User: The target is a putative acetyltransferase from Hyphomicrobiales, and the binder is a 72-residue minibinder.
Target: MDITEVRIRPITEADAESFRQAVGTVARERIYIRLTDAPSAEGALAFVRSNIEHGNPQFVAEHDGAIVGWCDIVRPSLEAERHCGSLGMGIIPGWREHGIGRRLIHATLEAADDAEFLRVELTVNAHNERAIRLYRRVGFVEEGRKQKARFLEGEFRDVLVMGRLLAPRSSSGRLEGS
Starting binder, the first baseline: NFSPAMQALVDELKRLIEELLSLIFQLLYFPGDPSPKSKDPIAQRIIREIKNTLEQMKEVVEEMIETAKEES

Predicted starting complex, target first:
């Protein structure tokens, strides 16, 4: 594989099926995400359209027209929660451990910071040490641990809850704090 | 062809259906336990948004029924 040919870019509606297939590939591994198979085509398209319409950051890692990784941050609709976002990401087998996840999450969090997501949260299987290290590197901290929250492949797994707060801007910029 | 009033309601219902499909995707997609008893904050947020979307759809359908009565 040639990772120098991988592009990090915002998703478009035309990517919905390739995105769906990438999610399905990771889901079928039954290791990293709760899904165990590809989501429906209609649901994946609706998700992509909704993110574009609402300005939710959604980025893909593309190689030769196919999506090999993704990262998105989804803002809830309720006013009391609109400062938050929920992060989902994944990379298909064969493309991991080449820095693609770091490139994806940096681009997505930069867009989220610009859109003033004051808090981004995620859940992750506690045994996924590589993902947890990446999340810590970009400012996520563990906020809780759900014991035996998932049962996969005959084993109970713990799930971590992690959160990241928007850092204060430099002297030339400012968050609306209060 | 629908009246302008009915067309606006049809368009709103289509928008709500699309939002519901996205929320169902989100519930299956994010790592977490979607059970109401799990207390997963991401799953609980999505379940709450699904319920709100369904209530809005019900309200739009009720308005469509009243509009149809007024226009008949």
Structures and binding changes alike are computed: each verdict reflects how a structure prediction model scores that variant's interface, not a laboratory measurement. The first step is F30K, in the loop after the binder's first helix. Does F30K weaken predicted binding?

Expert: Yes, it is predicted to weaken it. Phe30 packs against the target's Val74, Ser86, Leu87 and Gly88. Lys30 instead hydrogen-bonds to Ser86 and to the backbone of Leu87, and its own backbone pairs with that of the target's Arg34. Probably these polar contacts don't repay the lost hydrophobic packing in this design. The baseline keeps Phe30.

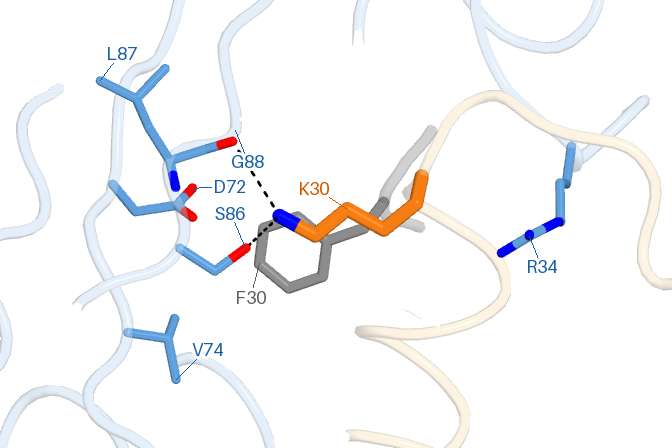
F30K, with the old side chain in gray, the new one in orange and target residues including Asp72, Val74, Ser86 and Leu87 in blue. Each close-up shows one of several predicted models, with close polar atoms joined by dashes; the description keeps to bonds found in a majority of the models.

User: Next come L21D and F25E together, both in helix 1. Should the pair be considered a gain-of-binding variant?

Expert: No, it is predicted to lose binding, by a large margin. Phe25 sits among the target's Phe19, Pro39, Gly43, Ala44 and Phe47, while Leu21 only grazes Glu42, Gly43 and Ala46. With both substitutions, the model no longer settles on a confident placement. Two negative charges probably suit this largely nonpolar patch badly, but the step can't say which one matters more. The baseline is unchanged.

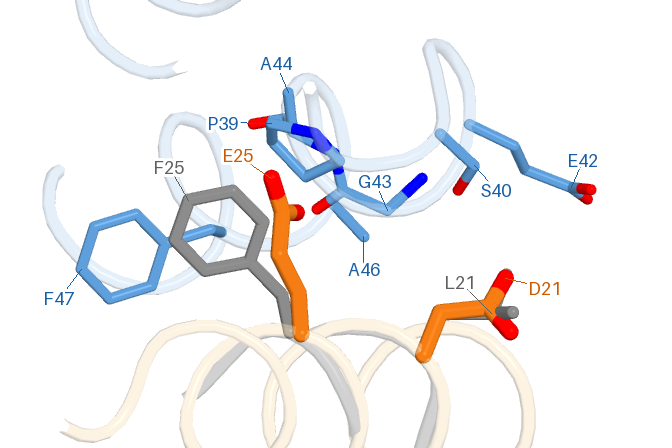
L21D and F25E laid onto the earlier pose, with target residues including Pro39, Glu42, Ala44 and Phe47.

User: Now helix 2, with I42K and E49R. Is it correct to say that this variant outperforms the baseline in predicted binding?

Expert: Incorrect; it is predicted to underperform badly. Ile42 packs on the target's Ser86, Glu121 and Leu122. Glu49 packs on Pro76 and hydrogen-bonds to Ser77, both side chain and backbone. The variant has no reliable modelled pose, so its new contacts can't be read. Trading a greasy side chain for a charged one is a plausible cause, though E49R may share the blame. Neither substitution is kept.

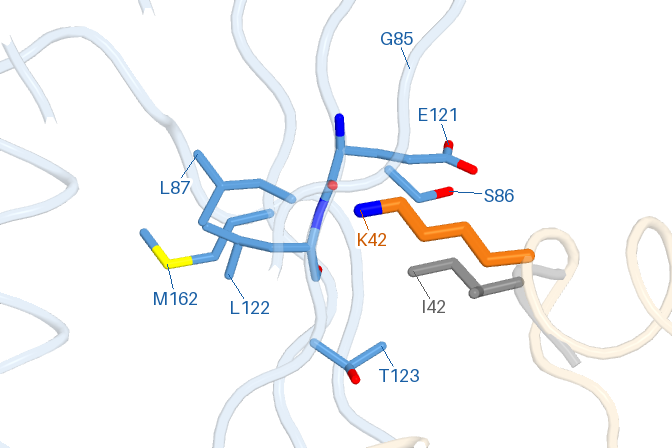
I42K laid onto the earlier pose, with target residues including Ser86, Glu121, Leu122 and Thr123.

User: What about F25Q with F30Y? Does this variant retain less predicted affinity for the target than the baseline?

Expert: Yes, it is predicted to retain far less. Phe25 fills the pocket lined by the target's Phe19, Pro39 and Phe47, and Phe30 packs near Val74 and Leu87. The model can't place the variant with confidence. Gln25 is polar where the surroundings are mostly nonpolar, which may be the larger problem, since Tyr30 at least stays aromatic. The pairing leaves that unproven, and the baseline stands.

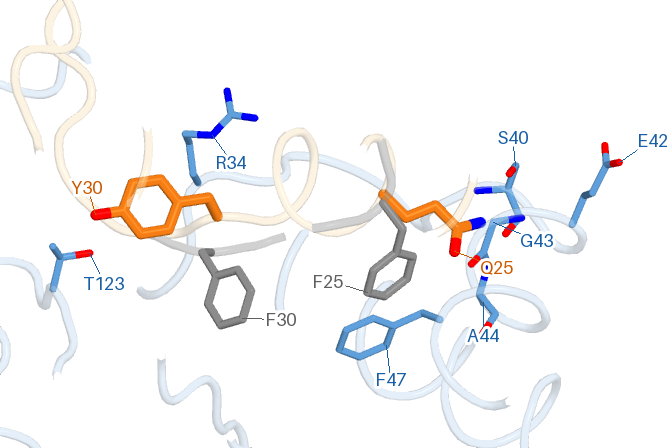
F25Q and F30Y laid onto the earlier pose, with target residues including Arg34, Ala44, Phe47 and Thr123.

User: The next step pairs A8E, in helix 1, with G32A, in the loop. Does it weaken predicted binding?

Expert: No, it is predicted to strengthen it, by a plain margin. Position 8 has no steady target contact before or after. Gly32 only brushes the target's Arg34, Thr123 and Arg150, whereas Ala32 packs on Val159. Ile42 loses its packing on Leu122. The added methyl group against a valine may help, but A8E can't be ruled out as a contributor. Both substitutions are carried forward into a new baseline.

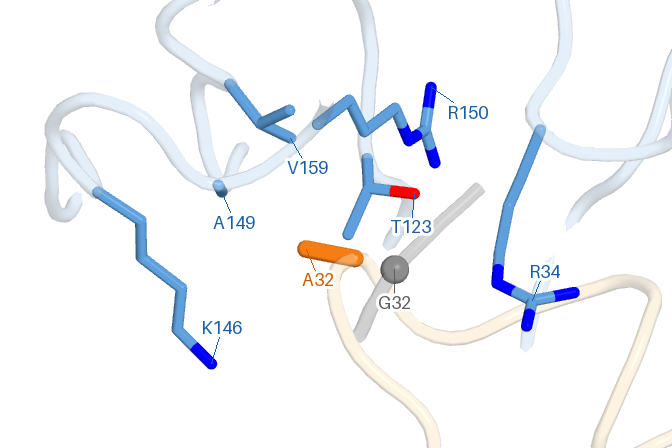
G32A, with target residues including Arg34, Thr123, Arg150 and Val159.

User: From there, A32D and K39D, both in the loop. Should they be considered a gain-of-binding variant?

Expert: No, the pair is predicted to lose binding, and heavily. Asp32 actually gains a salt bridge with the target's Arg150 and still packs on Val159. Residue 39 has no steady contact either way. Elsewhere, Phe30 loses a backbone hydrogen bond to Thr123. These contacts don't explain so large a drop, nor do they show which substitution causes it. Ala32 and Lys39 remain.

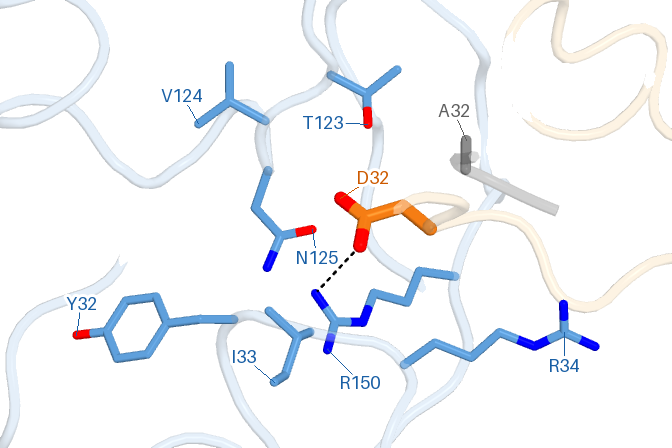
A32D, with target residues including Tyr32, Thr123, Val124 and Arg150.

User: At the end of helix 1, L28D. Is it correct to say that it outperforms the baseline in predicted binding?

Expert: Incorrect; performance is predicted to be on par. Leu28 lightly touches the target's Arg34 and Leu35. Asp28 forms a salt bridge with Arg34, adds a backbone hydrogen bond to it and packs on Leu35. Gaining a charge pair while giving up a greasy side chain may roughly balance out. Leu28 stays.

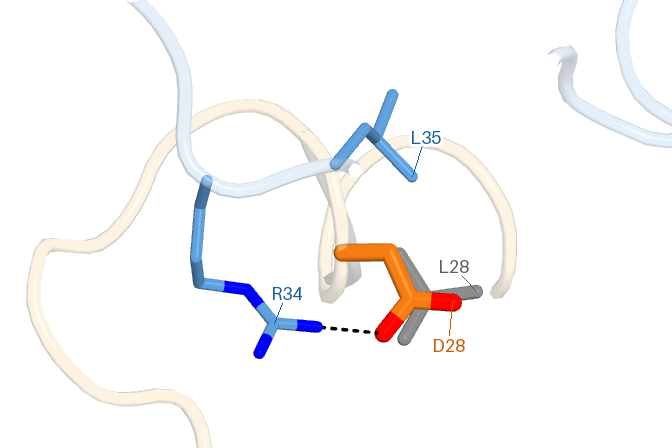
L28D, with the target's Arg34 and Leu35.

User: F25G and Y29N, then. Does this variant retain less predicted affinity than the baseline?

Expert: Yes, far less, according to the model. Phe25 has the same nonpolar neighbors as before. Tyr29 packs on the target's Phe47, Asp72 and Gly88, and hydrogen-bonds to Trp70 and Asp72. Both aromatic rings disappear at once, and the predicted pose is no longer trustworthy. Losing that much aromatic surface is a likely reason, without a way to divide it between the two. The baseline holds.

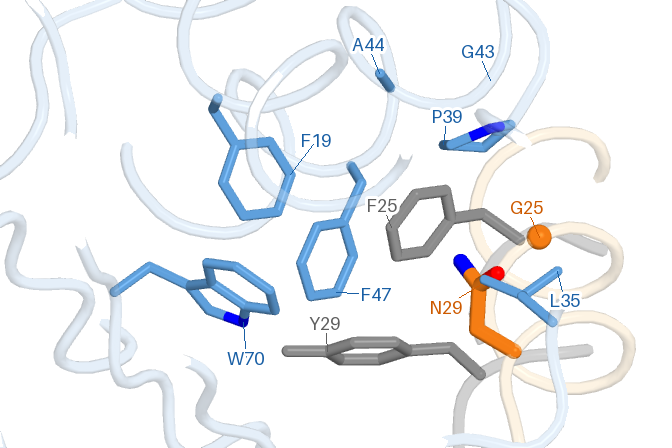
F25G and Y29N laid onto the earlier pose, with target residues including Phe19, Pro39, Phe47 and Trp70.

User: One substitution in helix 1: S22I. Does it weaken predicted binding?

Expert: Yes, it is predicted to do so strongly. Ser22 packs on the target's Ala46, and with Ile22 the model finds no dependable placement. Since this is a single substitution, the loss belongs to position 22. The bulkier side chain may simply be too large for the space beside the helix carrying Ala46. Ser22 is retained.

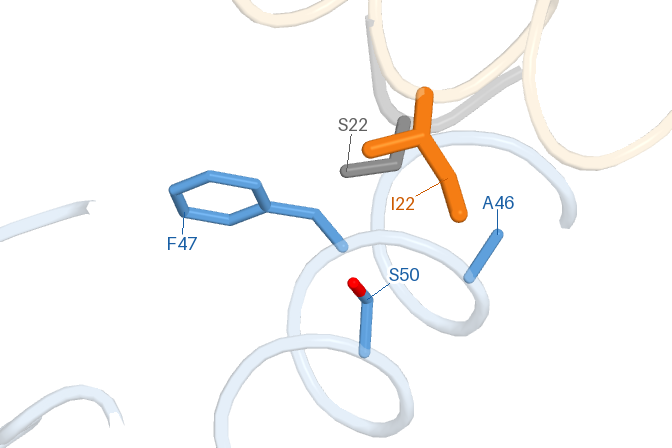
S22I, with the target's Ala46, Phe47 and Ser50.

User: F30K again, now on the baseline that carries A8E and G32A. Should it be considered a gain-of-binding variant here?

Expert: Yes, here it is predicted to gain binding, by a plain margin. Phe30 packs on the target's Phe47, Val74, Ser86 and Leu87. Lys30 forms a salt bridge with Asp72, hydrogen-bonds to the side chain and backbone of Ser86, and packs on Leu87 and Gly88. That salt bridge is absent from the first attempt, which may be why the same substitution now fares differently. Phe25 also gains packing on Arg20 and Val23, though Glu18 loses a salt bridge with Arg49 and Tyr29 loses its hydrogen bond to Trp70. F30K joins the baseline.

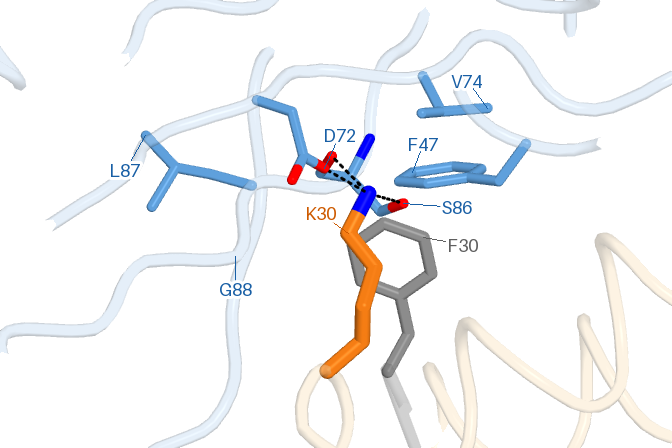
F30K on the later baseline, with target residues including Phe47, Asp72, Ser86 and Leu87.

User: I42Q, alone in helix 2. Is it correct to say that it outperforms the baseline in predicted binding?

Expert: Incorrect; it is predicted to underperform by a wide margin. Ile42 packs on the target's Ser86, Glu121, Leu122 and Thr123. Gln42 keeps all but the Thr123 packing and adds hydrogen bonds to Ser86 and the backbone of Glu121. Yet Phe25 loses its packing on Arg20 and Val23. A polar side chain seems a poor substitute for a greasy one here, even with new hydrogen bonds. Ile42 stays.

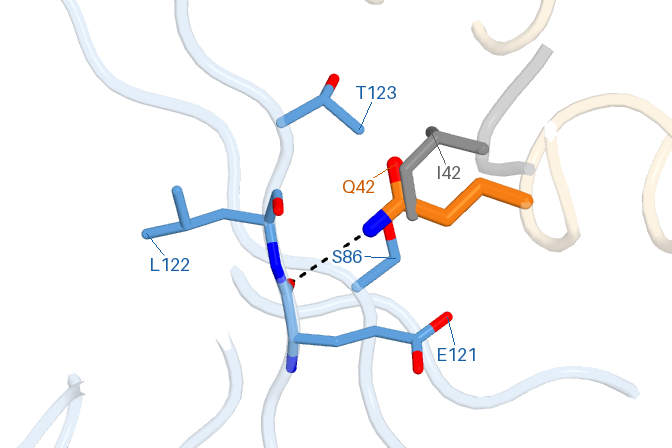
I42Q, with the target's Ser86, Glu121, Leu122 and Thr123.

User: S22K with I42M. Does this variant retain less predicted affinity than the baseline?

Expert: Yes, much less is predicted. Ser22 packs on the target's Ala46 and Phe47, and Ile42 on the same four residues as in the previous step. No confident pose emerges for the pair. Met42 is still hydrophobic, so the long, charged Lys22 is a reasonable suspect, but the step doesn't separate them. The baseline is untouched.

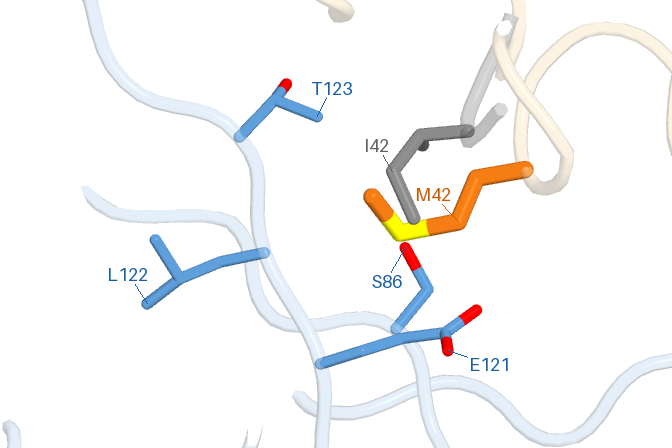
I42M, with the target's Ser86, Glu121, Leu122 and Thr123.

User: A32K and R45K add one lysine in the loop and another in helix 2. Do they weaken predicted binding?

Expert: Yes, they are predicted to weaken it greatly. Ala32 packs on the target's Thr123, Val124 and Val159, and its backbone hydrogen-bonds to Tyr32, Thr123 and Arg150. Lys32 loses all of that and lies against Arg34. Arg45 has salt bridges with Glu81 and Glu121; Lys45 keeps only the one with Glu121. Placing a positive charge near target arginines may hurt, though R45K could contribute. Neither is adopted.

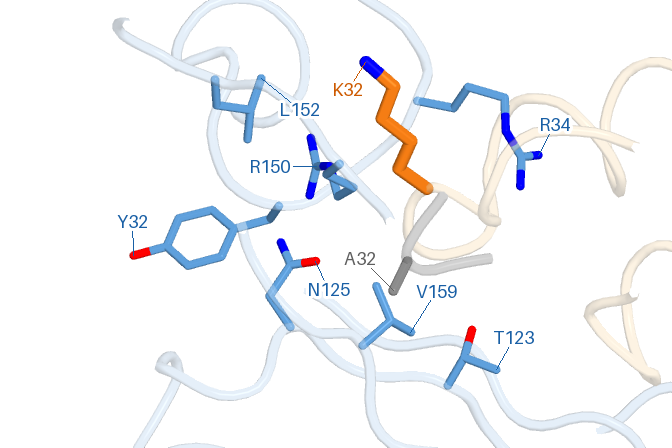
A32K, with target residues including Arg34, Thr123, Arg150 and Val159.

User: Y29D, on its own. Should it be considered a gain-of-binding variant?

Expert: No, it is predicted to lose binding severely. Tyr29 packs on the target's Val23, Trp70, Asp72 and Gly88, hydrogen-bonds to Asp72, and has a backbone hydrogen bond to Arg30. Asp29 leaves the model without a confident pose. The aromatic ring is gone, and a negative charge now sits in a site that includes Asp72, a likely source of repulsion. Tyr29 remains.

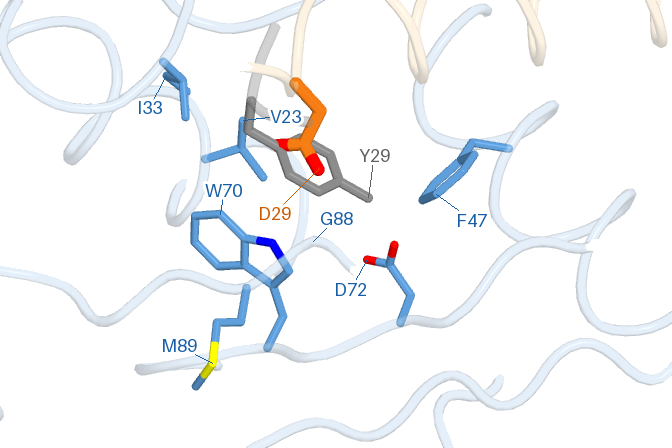
Y29D, with target residues including Val23, Phe47, Trp70 and Asp72.

User: K39A with D40S, where the loop meets helix 2. Is it correct to say that this variant outperforms the baseline in predicted binding?

Expert: Incorrect; it is predicted to fall well short. Lys39 packs on the target's Lys146 and hydrogen-bonds to it through its backbone; Ala39 keeps only the backbone bond. Asp40 hydrogen-bonds to and packs on Thr123, whereas Ser40 makes only slight contact with Thr123 and Lys146. The weakened hold on Thr123 may matter, but the two effects are tangled together. Both original residues stay.

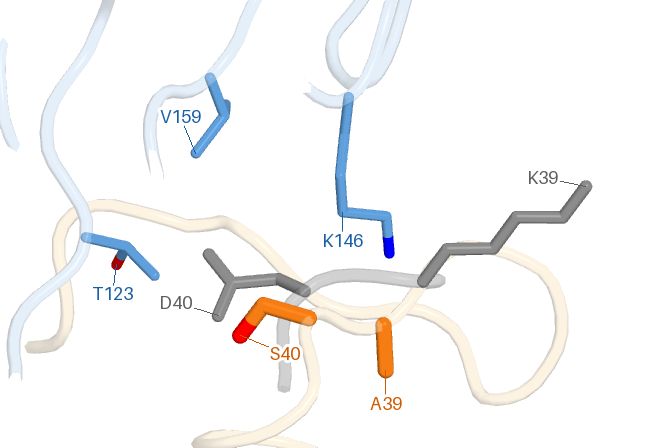
K39A and D40S, with the target's Thr123, Lys146 and Val159.

User: Back to position 42 with I42T. Does it retain less predicted affinity than the baseline?

Expert: Yes, it is predicted to retain far less. Ile42's packing on the target's Ser86, Glu121, Leu122 and Thr123 shrinks to light touches on Ser86 and Glu121. Lys30 also loses its hydrogen bond to the Ser86 side chain. Threonine is smaller and more polar than isoleucine, so it probably covers too little of this surface. The baseline keeps Ile42.

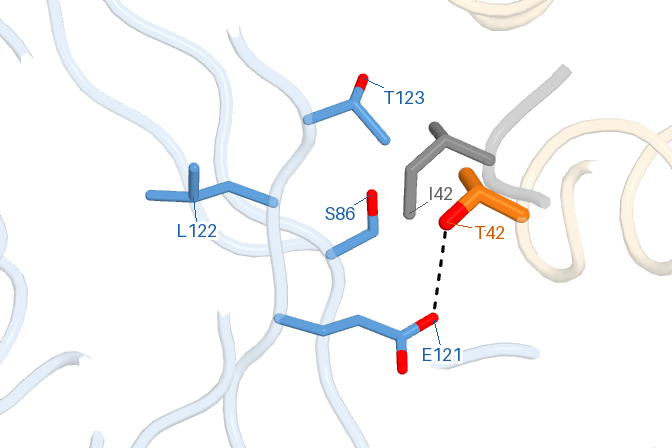
I42T, with the target's Ser86, Glu121, Leu122 and Thr123.

User: And E18K with K30A? Does the pair weaken predicted binding?

Expert: Yes, and the predicted loss is large. Residue 18 lightly touches the target's Ala46 both before and after. Ala30 gives up the salt bridge with Asp72, the hydrogen bonds to Ser86 and the packing on Leu87 and Gly88, keeping only a backbone-to-backbone hydrogen bond with Arg34. Losing the lysine's charge is a likely cause, although E18K comes along with it. Neither substitution is kept.

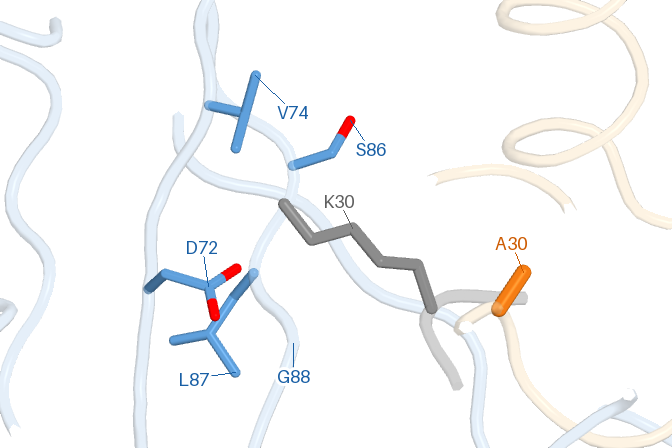
K30A, with the target's Asp72, Val74, Ser86, Leu87 and Gly88.

User: Which design is best overall, then, and what does this target want from a binder?

Expert: The best is the starting design plus A8E, G32A and F30K, predicted to bind far better than the start.
Final binder: NFSPAMQELVDELKRLIEELLSLIFQLLYKPADPSPKSKDPIAQRIIREIKNTLEQMKEVVEEMIETAKEES

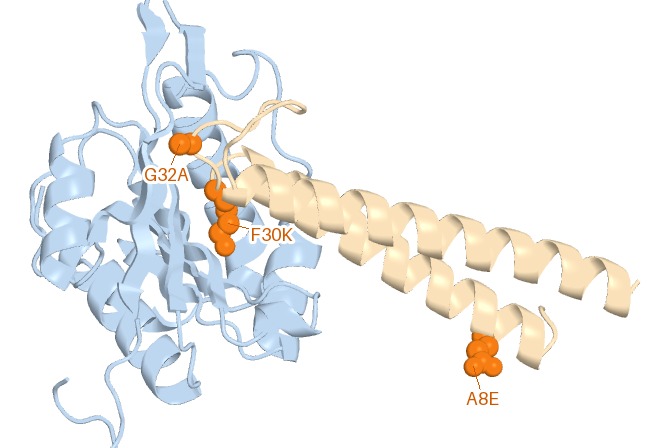
The whole final complex, target in pale blue and binder in pale orange, with the side chains that differ from the start as orange spheres.

The predictions favor a greasy side chain at 42, facing the target's Ser86, Glu121, Leu122 and Thr123: isoleucine beats glutamine and threonine in single substitutions, while lysine and methionine fail only in pairs. They also favor an aromatic at 29, beside Trp70 and Asp72, and not an aspartate. Phe25 suits the pocket around Phe19, Pro39 and Phe47; each replacement there fails, but always with a partner.

Position 22 is best kept small against Ala46, since isoleucine alone is costly. Position 30 depends on its surroundings: lysine pays off once it pairs with Asp72 in the later baseline, but not in the starting design. At 32, small alanine looks best and charged side chains look risky, though every test there includes a second substitution. Asp40, near Thr123, and Arg45, facing Glu81 and Glu121, seem worth keeping, with the same caution. Position 28 is more forgiving, accepting leucine or aspartate about equally. Above all, a new hydrogen bond or salt bridge is no guarantee of a better prediction, as I42Q and the A32D pair show.